# Designing an antibody against a BrnT family toxin

The target is a BrnT family toxin from Fuerstiella: MSWDSIIWDFEAGGNVDKVHEHGLTQDDVENALIDPVSHGISRSSGRDIIWGFALDGRLIAVPYDEIDEFTVKPVTAWYDED

The starting antibody Fv, with each chain numbered sequentially: VH: QVQLQESGPGLVKPSETLSLTCTVSGGSVSSSRYDWGWIRQPPGKGLEWIGSIDNSGNTNYNPSLKSRVTISVDTSKNQFSLKMNSMTAADTAVYYCARGKRPTNSPDLEFLDIPFDYWGQGTLVTVSS VL: QSALTQPPSVSGAPGQRVAISCTGSSANTKVQLAFHWYQQLPRTAPKLLIYGSRNRASGVPDRFSGSQSGTSASLVITGLQPEDEADYFCQSFDSSLRATVFGTGTKVTVL

In silico complex, binder last:
Amino acid sequence: MSWDSIIWDFEAGGNVDKVHEHGLTQDDVENALIDPVSHGISRSSGRDIIWGFALDGRLIAVPYDEIDEFTVKPVTAWYDED
Amino acid sequence: QVQLQESGPGLVKPSETLSLTCTVSGGSVSSSRYDWGWIRQPPGKGLEWIGSIDNSGNTNYNPSLKSRVTISVDTSKNQFSLKMNSMTAADTAVYYCARGKRPTNSPDLEFLDIPFDYWGQGTLVTVSS
Amino acid sequence: QSALTQPPSVSGAPGQRVAISCTGSSANTKVQLAFHWYQQLPRTAPKLLIYGSRNRASGVPDRFSGSQSGTSASLVITGLQPEDEADYFCQSFDSSLRATVFGTGTKVTVL
Repeated sequence: MSWDSIIWDFEAGGNVDKVHEHGLTQDDVENALIDPVSHGISRSSGRDIIWGFALDGRLIAVPYDEIDEFTVKPVTAWYDED
Repeated sequence: QVQLQESGPGLVKPSETLSLTCTVSGGSVSSSRYDWGWIRQPPGKGLEWIGSIDNSGNTNYNPSLKSRVTISVDTSKNQFSLKMNSMTAADTAVYYCARGKRPTNSPDLEFLDIPFDYWGQGTLVTVSS
Repeated sequence: QSALTQPPSVSGAPGQRVAISCTGSSANTKVQLAFHWYQQLPRTAPKLLIYGSRNRASGVPDRFSGSQSGTSASLVITGLQPEDEADYFCQSFDSSLRATVFGTGTKVTVL
């Protein structure tokens, strides 16, 4: 895995809360980030998004910010199923 | 199952425009699940992505070719097409059309690493006087 | 950078293991990439083998496997068979070009 660090914000309204609101865990998000199947870019915001699998094997989308070349901060995550 | 078939001239004169069409059967070019791409391969050489189009008409082009390439879709004929201007001998290649599977159908998303899961058989285009 | 770097050729005897590398440009600021792999038999169109670095396409035998590490990837063929003699191409995203790119290709020869 190329990223050394994944930043989690445990304060109210931080990315941990945002991920949990969608029924996902930090471990689900980290699994997708270390083994992505696709990368996309939002046309409206310009933000990078990785697709990968949650631990249950379902496809999830993870928008993120690159803090530096070794550090990523997930913004949120959701199941992105057909 | 989906099938793709390239059609168009096999010989193009230098400086003229190449026009190729890909006919899709067993699937729909209107599907929000897929991108439709053109890839070429000079004889004995590797693959070069030319560009892709989604069901909404958003296009992405290889920057090295962008100034002379147009990709379009015709939903009434279930086809998508390639036009490439100012052809030279360096453009001699087998031209493939291919289907790329998007991970999601959201129209807000642009994908540039789509795997191409079905390919046409390819058509050789020779640029010669 | 318009292409991913692959060795021009690799060879092995039937039953052996071969590995094919695919290396992106060091100028790419994205360090986590998804890689796809294609097999091209003589005078045929490419066929998708591996997508998202390690996921086998439908009907692909499990002797084909893939992995990735940052800007590079590997395709491994175990139990090499005569019908595996083909050209193999990787594909990935190049963030500096904002384009999809293919590798230079590797010819696998079965001895």

All structures and binding effects here come from a computer model's assessment of the interface, not from measurement.

## Mutant 1

What happens when heavy Pro103Lys in CDR-H3 is combined with light Phe93Pro in CDR-L3?

Result: Predicted affinity decreases sharply, and the starting design remains the incumbent. Originally, heavy Pro103 rests against target Ser38 and Trp51, and light Phe93 against target His39. The model cannot place the mutant reliably, so its contacts are unknown, and neither replacement can be blamed alone.

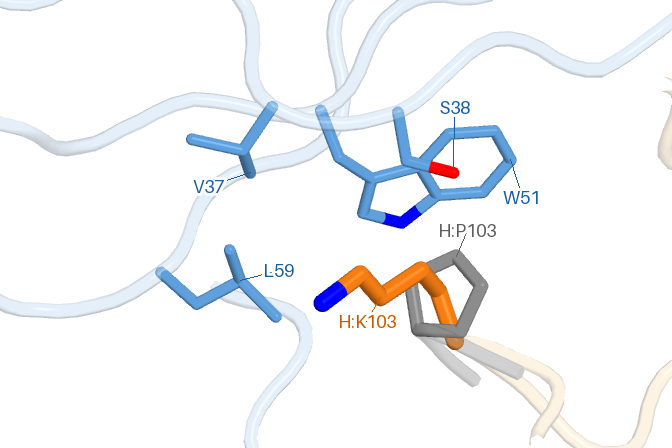
Heavy Pro103Lys, with the old side chain in gray, the new one in orange, and target Val37, Ser38, Trp51 and Leu59 in blue. Throughout, dashed lines are the polar contacts of just the one model drawn; the text counts only contacts that most of the models share.

## Mutant 2

How does light Arg54Tyr, in CDR-L2, fare?

Result: The mutant is predicted to bind far worse and is dropped. Light Arg54 lies against target Asp35 and forms a salt bridge with it. With tyrosine, no dependable arrangement of the complex emerges. A large, neutral ring may be a poor partner for this carboxylate.

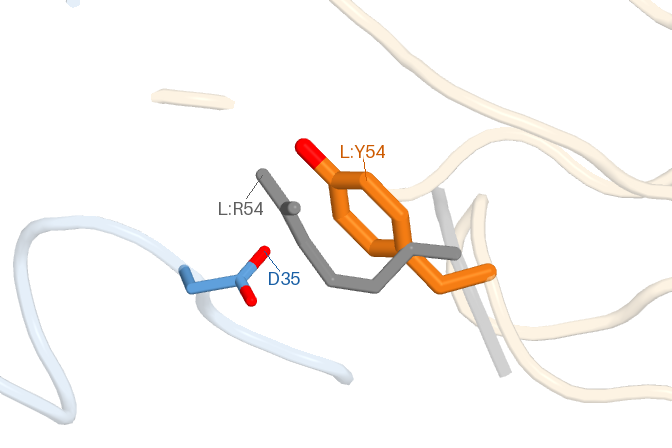
Light Arg54Tyr beside target Asp35.

## Mutant 3

What does heavy Leu109Ile do in CDR-H3?

Result: Predicted affinity increases, making this mutant the incumbent. Leucine leans on target Trp51, whereas isoleucine also reaches target Gly40 and Ser42. Elsewhere, light Lys30 meets target Glu69. Moving the side chain's branch closer to the backbone probably lets the same hydrophobic volume cover these target strands more fully.

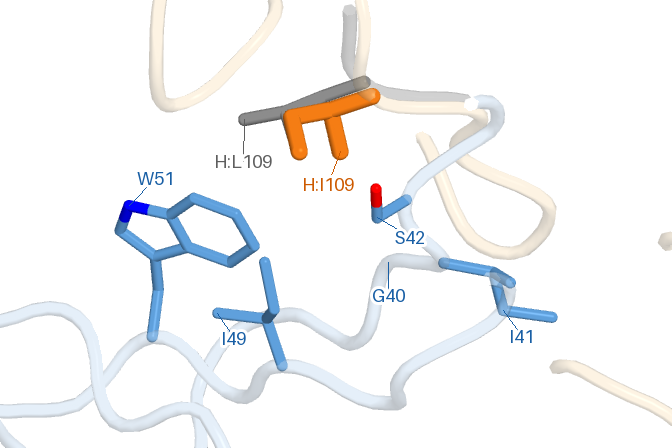
Heavy Leu109Ile among target Gly40, Ile41, Ser42, Ile49 and Trp51.

## Mutant 4

What is the effect of light Asn28Ser in CDR-L1?

Result: Predicted affinity is essentially unchanged, so the incumbent stays. Neither polar side chain makes lasting contact with the target, which plausibly explains the indifference. A hydrogen bond appears between light Gln68, in the framework, and target Asp35, without evident benefit.

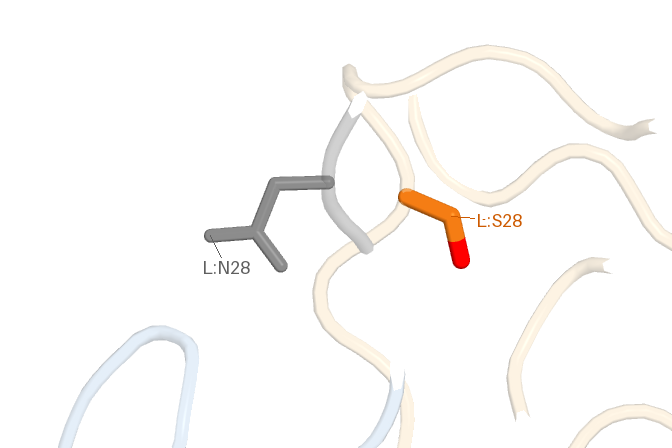
Light Asn28Ser, with the old binder overlaid on the new pose and no target residue near enough to draw.

## Mutant 5

How does the model respond to light Gly52Ile in CDR-L2?

Result: It finds the mutant less likely to bind, and glycine is retained. Glycine only grazes target Pro36 and Val37, while isoleucine settles against Val37. Light Arg98 also reaches target Ile41. However, light Lys30, Gln32 and Arg54 lose their packing against target Glu69, Pro36 and Asp35, respectively. The added bulk may nudge the light chain out of position.

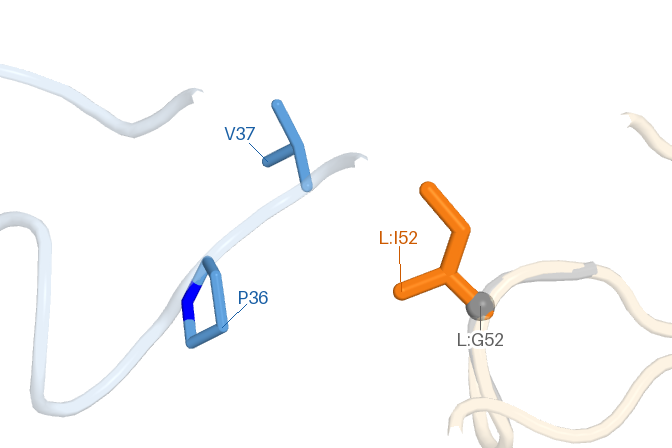
Light Gly52Ile near target Pro36 and Val37, with the old binder overlaid on the new pose.

## Mutant 6

What follows from light Val31Ile in CDR-L1?

Result: The mutant is predicted to bind about as well as the incumbent and is not adopted. Valine brushes target Trp3, His39, Tyr64 and Glu66, and the longer isoleucine sits firmly against Trp3 and His39. Meanwhile, light Gln32 loses its packing with target Trp3, as does light Arg54 with target Asp35, and heavy Arg102 approaches the similarly charged target Arg43. Gains and losses seem to cancel.

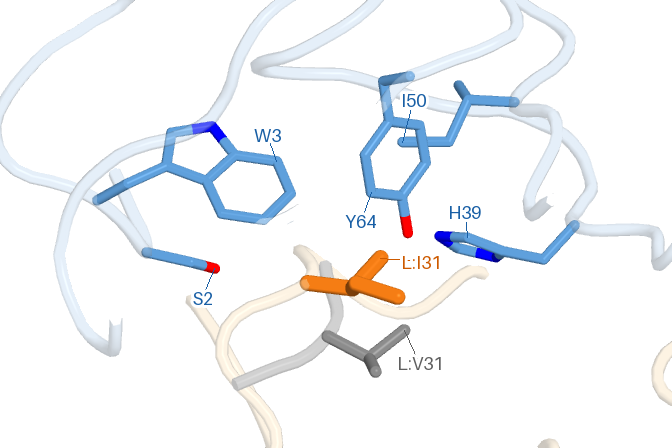
Light Val31Ile with target Ser2, Trp3, His39, Ile50 and Tyr64.

## Mutant 7

What does heavy Pro103Lys, in CDR-H3, do on its own?

Result: Predicted affinity decreases, and proline stays. Lysine still touches target Ser38 and Trp51, but heavy Asp54 loses its salt bridge to target Arg43, and heavy Thr104 its hydrogen bond to target Asp80. Proline restricts the backbone, so it may hold a loop shape that flexible lysine cannot maintain.

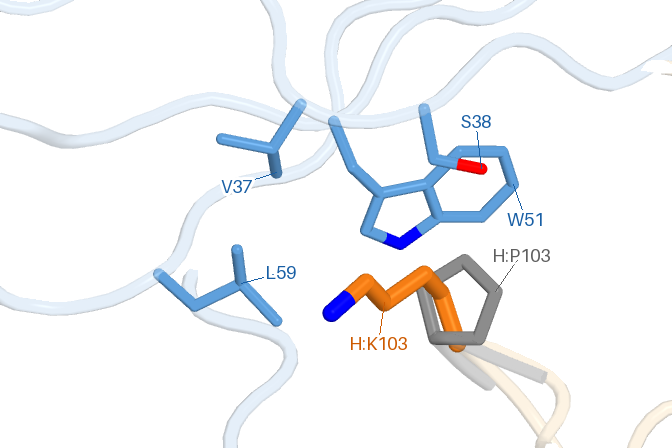
Heavy Pro103Lys beside target Val37, Ser38, Trp51 and Leu59.

## Mutant 8

How does heavy Phe111Ile, in CDR-H3, compare with the incumbent?

Result: It is predicted to bind far better and becomes the incumbent. Phenylalanine covers target His39, Gly40 and Trp51, while isoleucine keeps only Trp51. The gains come at its neighbors: heavy Leu112 now lies against target His39 and shares a backbone hydrogen bond with it, and heavy Ile109 reaches target Ile49. A smaller, beta-branched residue, well suited to an extended backbone, probably lets the loop pair more closely with the target strand.

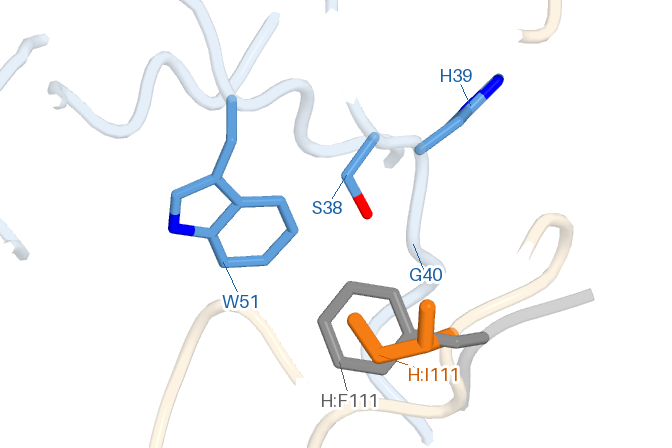
Heavy Phe111Ile with target Ser38, His39, Gly40 and Trp51.

## Mutant 9

What comes of heavy Asp113Tyr in CDR-H3?

Result: By the model, binding becomes less likely, so aspartate is kept. Its side chain hydrogen-bonds to target Ser38 and to the backbone of target His39. Tyrosine exchanges these links for a bond from its own backbone to that of His39, and extends its packing to target Val37. Light Ala34 and His36 gain contacts nearby, but heavy Arg33, Thr104 and Ile109 lose contacts with target Asp82, Asp80 and Gly40, respectively. The extra surface apparently cannot make up for a compact hydrogen-bond acceptor.

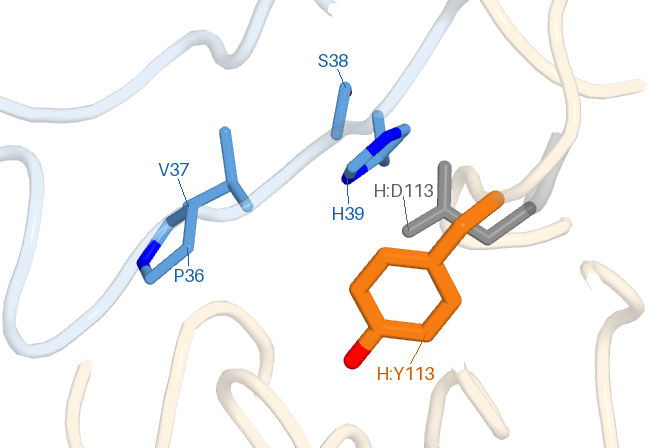
Heavy Asp113Tyr alongside target Pro36, Val37, Ser38 and His39.

## Mutant 10

What do heavy Arg33Lys in CDR-H1 and heavy Glu110Ile in CDR-H3 do together?

Result: Predicted affinity holds roughly level, and neither replacement is carried forward. Lysine gives up arginine's packing and hydrogen bond with target Asp82. Isoleucine preserves glutamate's backbone bond to target Ile41 and adds contact with target Arg43, which loses its salt bridge to heavy Asp54. New light-chain contacts with target Ile34 and Asp35 may offset the losses, though the replacements' effects cannot be separated.

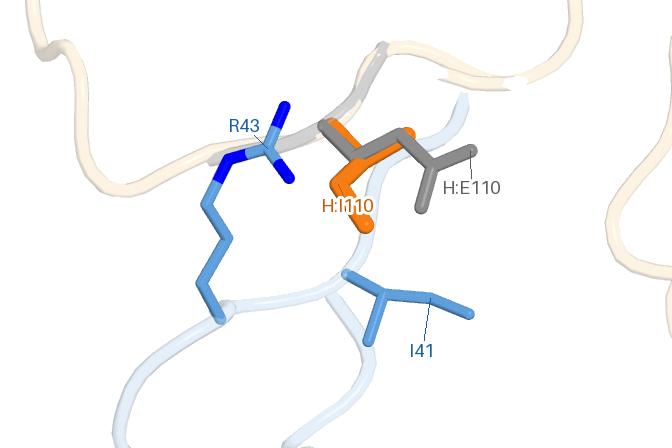
Heavy Glu110Ile near target Ile41 and Arg43.

## Mutant 11

How does light Leu33Tyr in CDR-L1 fare with light Arg54His in CDR-L2?

Result: The pair is about as likely to bind as the incumbent, by the model, and is set aside. Tyrosine contacts target His39 as leucine does. Histidine stays against target Asp35, with a hydrogen bond in place of the salt bridge. This suggests that a suitably placed polar partner can serve Asp35 without a full positive charge.

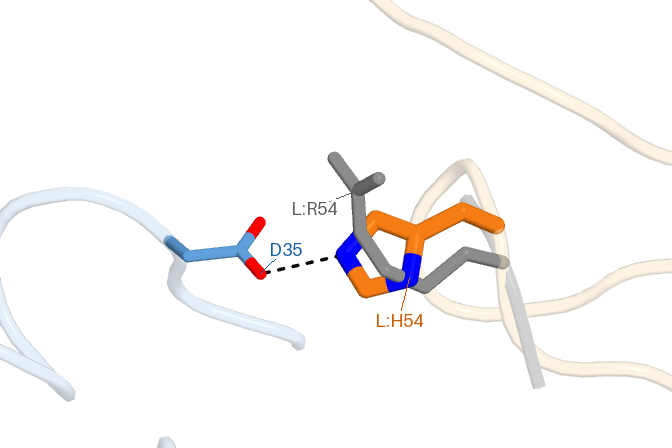
Light Arg54His next to target Asp35.

## Mutant 12

What happens with heavy Leu112Phe in CDR-H3 plus light Thr29Val in CDR-L1?

Result: The mutant is predicted to bind worse, leaving the incumbent in place. Phenylalanine keeps leucine's contact with target Ile41 but loses both the packing and the backbone bond at target His39. Light Leu33 also leaves His39. Threonine only skims target Ser2, His39 and Glu66, and valine makes no persistent contact. Disturbed strand pairing is a plausible cause, but this mutant does not isolate it.

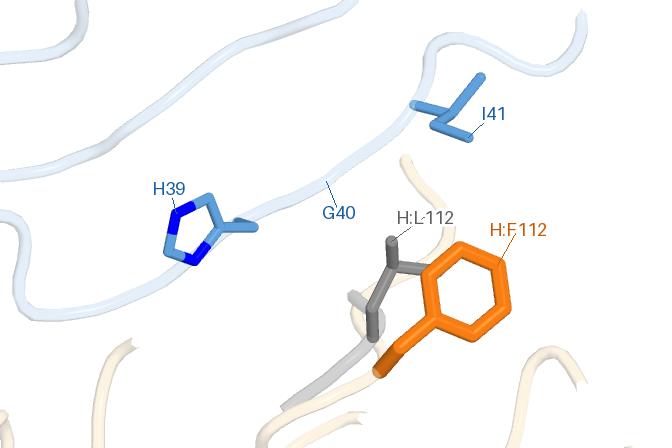
Heavy Leu112Phe with target His39, Gly40 and Ile41.

## Mutant 13

What is the combined effect of heavy Ile109Phe in CDR-H3 and light Ala34Gly in CDR-L1?

Result: Predicted affinity increases, and both replacements enter the incumbent. Phenylalanine retains target Ser42, Ile49 and Trp51, releases Gly40 and Ile41, and reaches Trp78. Glycine gives up alanine's contact with target Val37. An aromatic ring plausibly suits this tryptophan-rich patch, but the credit cannot be assigned to either replacement alone.

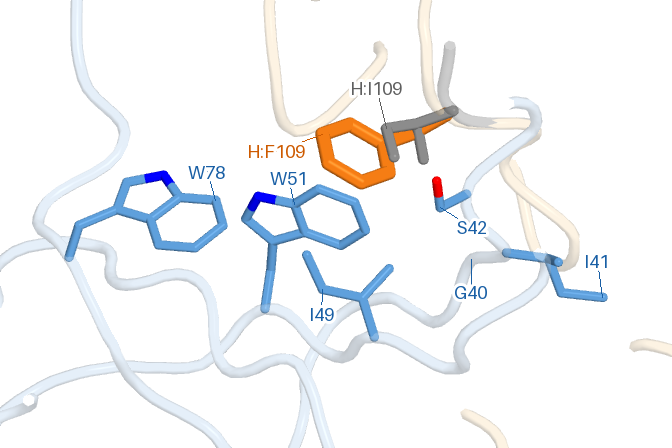
Heavy Ile109Phe among target Gly40, Ile41, Ser42, Ile49, Trp51 and Trp78.

## Mutant 14

What does light Gln32Asn do in CDR-L1?

Result: The model rates this mutant less likely to bind, so glutamine remains. Glutamine rests against target Met1, whereas asparagine makes only glancing contact with target Trp3. A new contact between light Phe93 and target His39 does not compensate. With the same amide on a shorter stem, asparagine may lack the reach for the target's N-terminus.

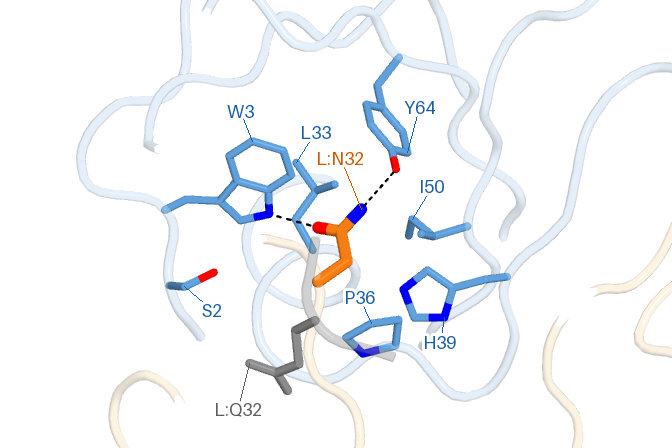
Light Gln32Asn with target residues including Ser2, Trp3, Pro36 and His39.

## Mutant 15

How does the model judge heavy Leu112Pro in CDR-H3?

Result: Predicted affinity decreases steeply, and the incumbent stands. Leucine lies against target His39 and Ile41 and bonds to His39 backbone to backbone. Proline merely brushes target His39 and Gly40. It has no amide hydrogen to donate and its ring constrains the chain, so it probably disrupts the strand pairing.

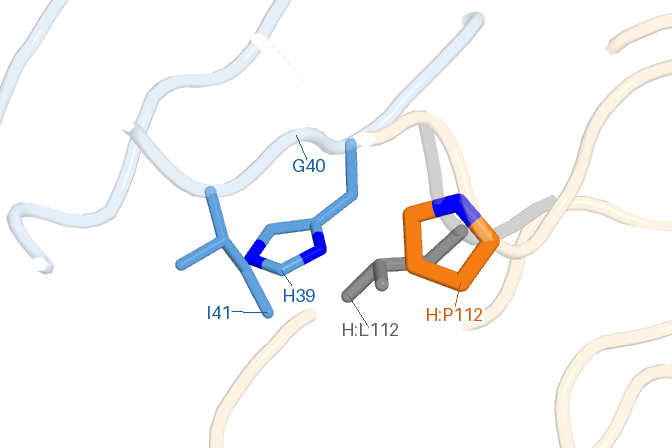
Heavy Leu112Pro beside target His39, Gly40 and Ile41.

## Mutant 16

What follows from heavy Asp108Thr in CDR-H3?

Result: The mutant is much less likely to bind, by the model, and is discarded. Aspartate hydrogen-bonds to target Ser42 and to both the side chain and backbone of target Ser44. Threonine retains only the backbone bond to target Arg43. Farther along, heavy Asp113 trades its side-chain bonds to target Ser38 and His39 for backbone ones. A lone hydroxyl seemingly cannot replace a carboxylate that gathers several donors.

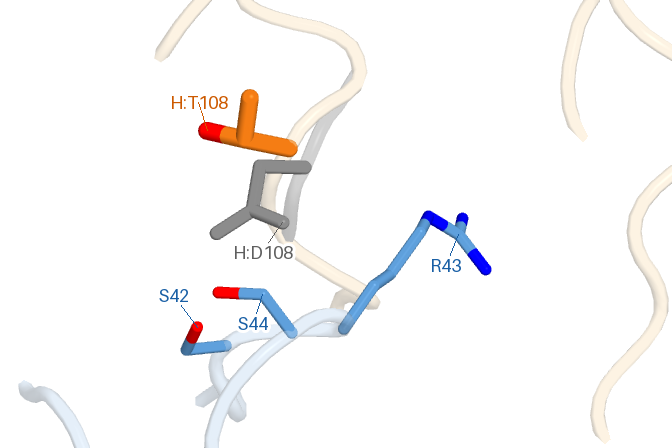
Heavy Asp108Thr with target Ser42, Arg43 and Ser44.

## Mutant 17

What happens when heavy Ile111Phe restores the original residue at this CDR-H3 position?

Result: The mutant is predicted to bind far worse, so isoleucine stays. Phenylalanine loses isoleucine's contact with target Trp51 and only skims target His39, Gly40 and Ile41. Heavy Leu112 no longer rests on target Ile41, and the heavy Asp113 side chain loses its bonds to target Ser38 and His39. As mutant 8 also suggests, the ring appears too bulky for the loop to seat closely.

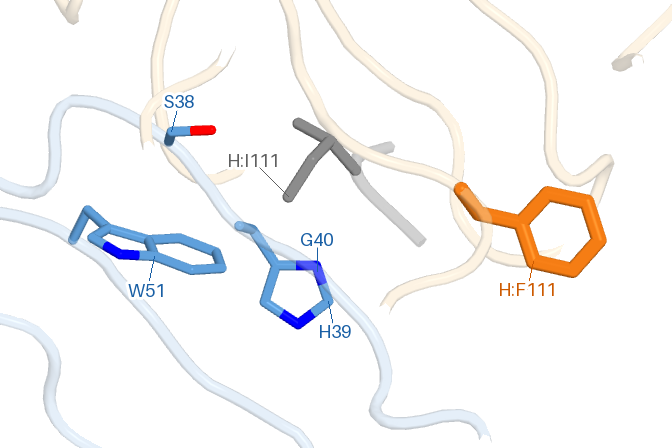
Heavy Ile111Phe near target Ser38, His39, Gly40 and Trp51.

## The final design

The best design overall is mutant 13, which carries heavy Leu109Phe, heavy Phe111Ile and light Ala34Gly relative to the start. It is predicted to bind far better than the starting antibody, and its interface is modelled with confidence.

Final sequences: VH: QVQLQESGPGLVKPSETLSLTCTVSGGSVSSSRYDWGWIRQPPGKGLEWIGSIDNSGNTNYNPSLKSRVTISVDTSKNQFSLKMNSMTAADTAVYYCARGKRPTNSPDFEILDIPFDYWGQGTLVTVSS VL: QSALTQPPSVSGAPGQRVAISCTGSSANTKVQLGFHWYQQLPRTAPKLLIYGSRNRASGVPDRFSGSQSGTSASLVITGLQPEDEADYFCQSFDSSLRATVFGTGTKVTVL

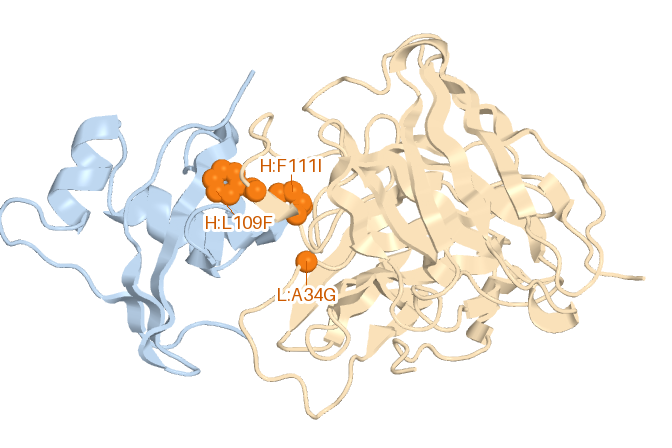
The whole final complex, with the target in pale blue, the binder in pale orange and side chains that differ from the start as orange spheres.

## What this target wants from a binder

The predictions favor a CDR-H3 that runs along the target strand, with heavy Asp108, Glu110 and Leu112 bonding through their backbones to target Arg43, Ile41 and His39. Aspartates at heavy 108 and 113 secure the ends of this stretch at target serines. Between them, the favored pattern is a large hydrophobic residue at heavy 109, facing target Ile49, Trp51 and Trp78, and a compact isoleucine at heavy 111 against Trp51.

Around this core, the model prefers proline at heavy 103, glutamine at light 32, glycine at light 52 and a polar partner for target Asp35, arginine or possibly histidine, at light 54. It disfavors phenylalanine at heavy 111, proline at heavy 112, threonine or tyrosine in place of the respective anchoring aspartates, and tyrosine at light 54. Added bulk is best avoided where it gains a local contact at the expense of its neighbors' packing and hydrogen bonds.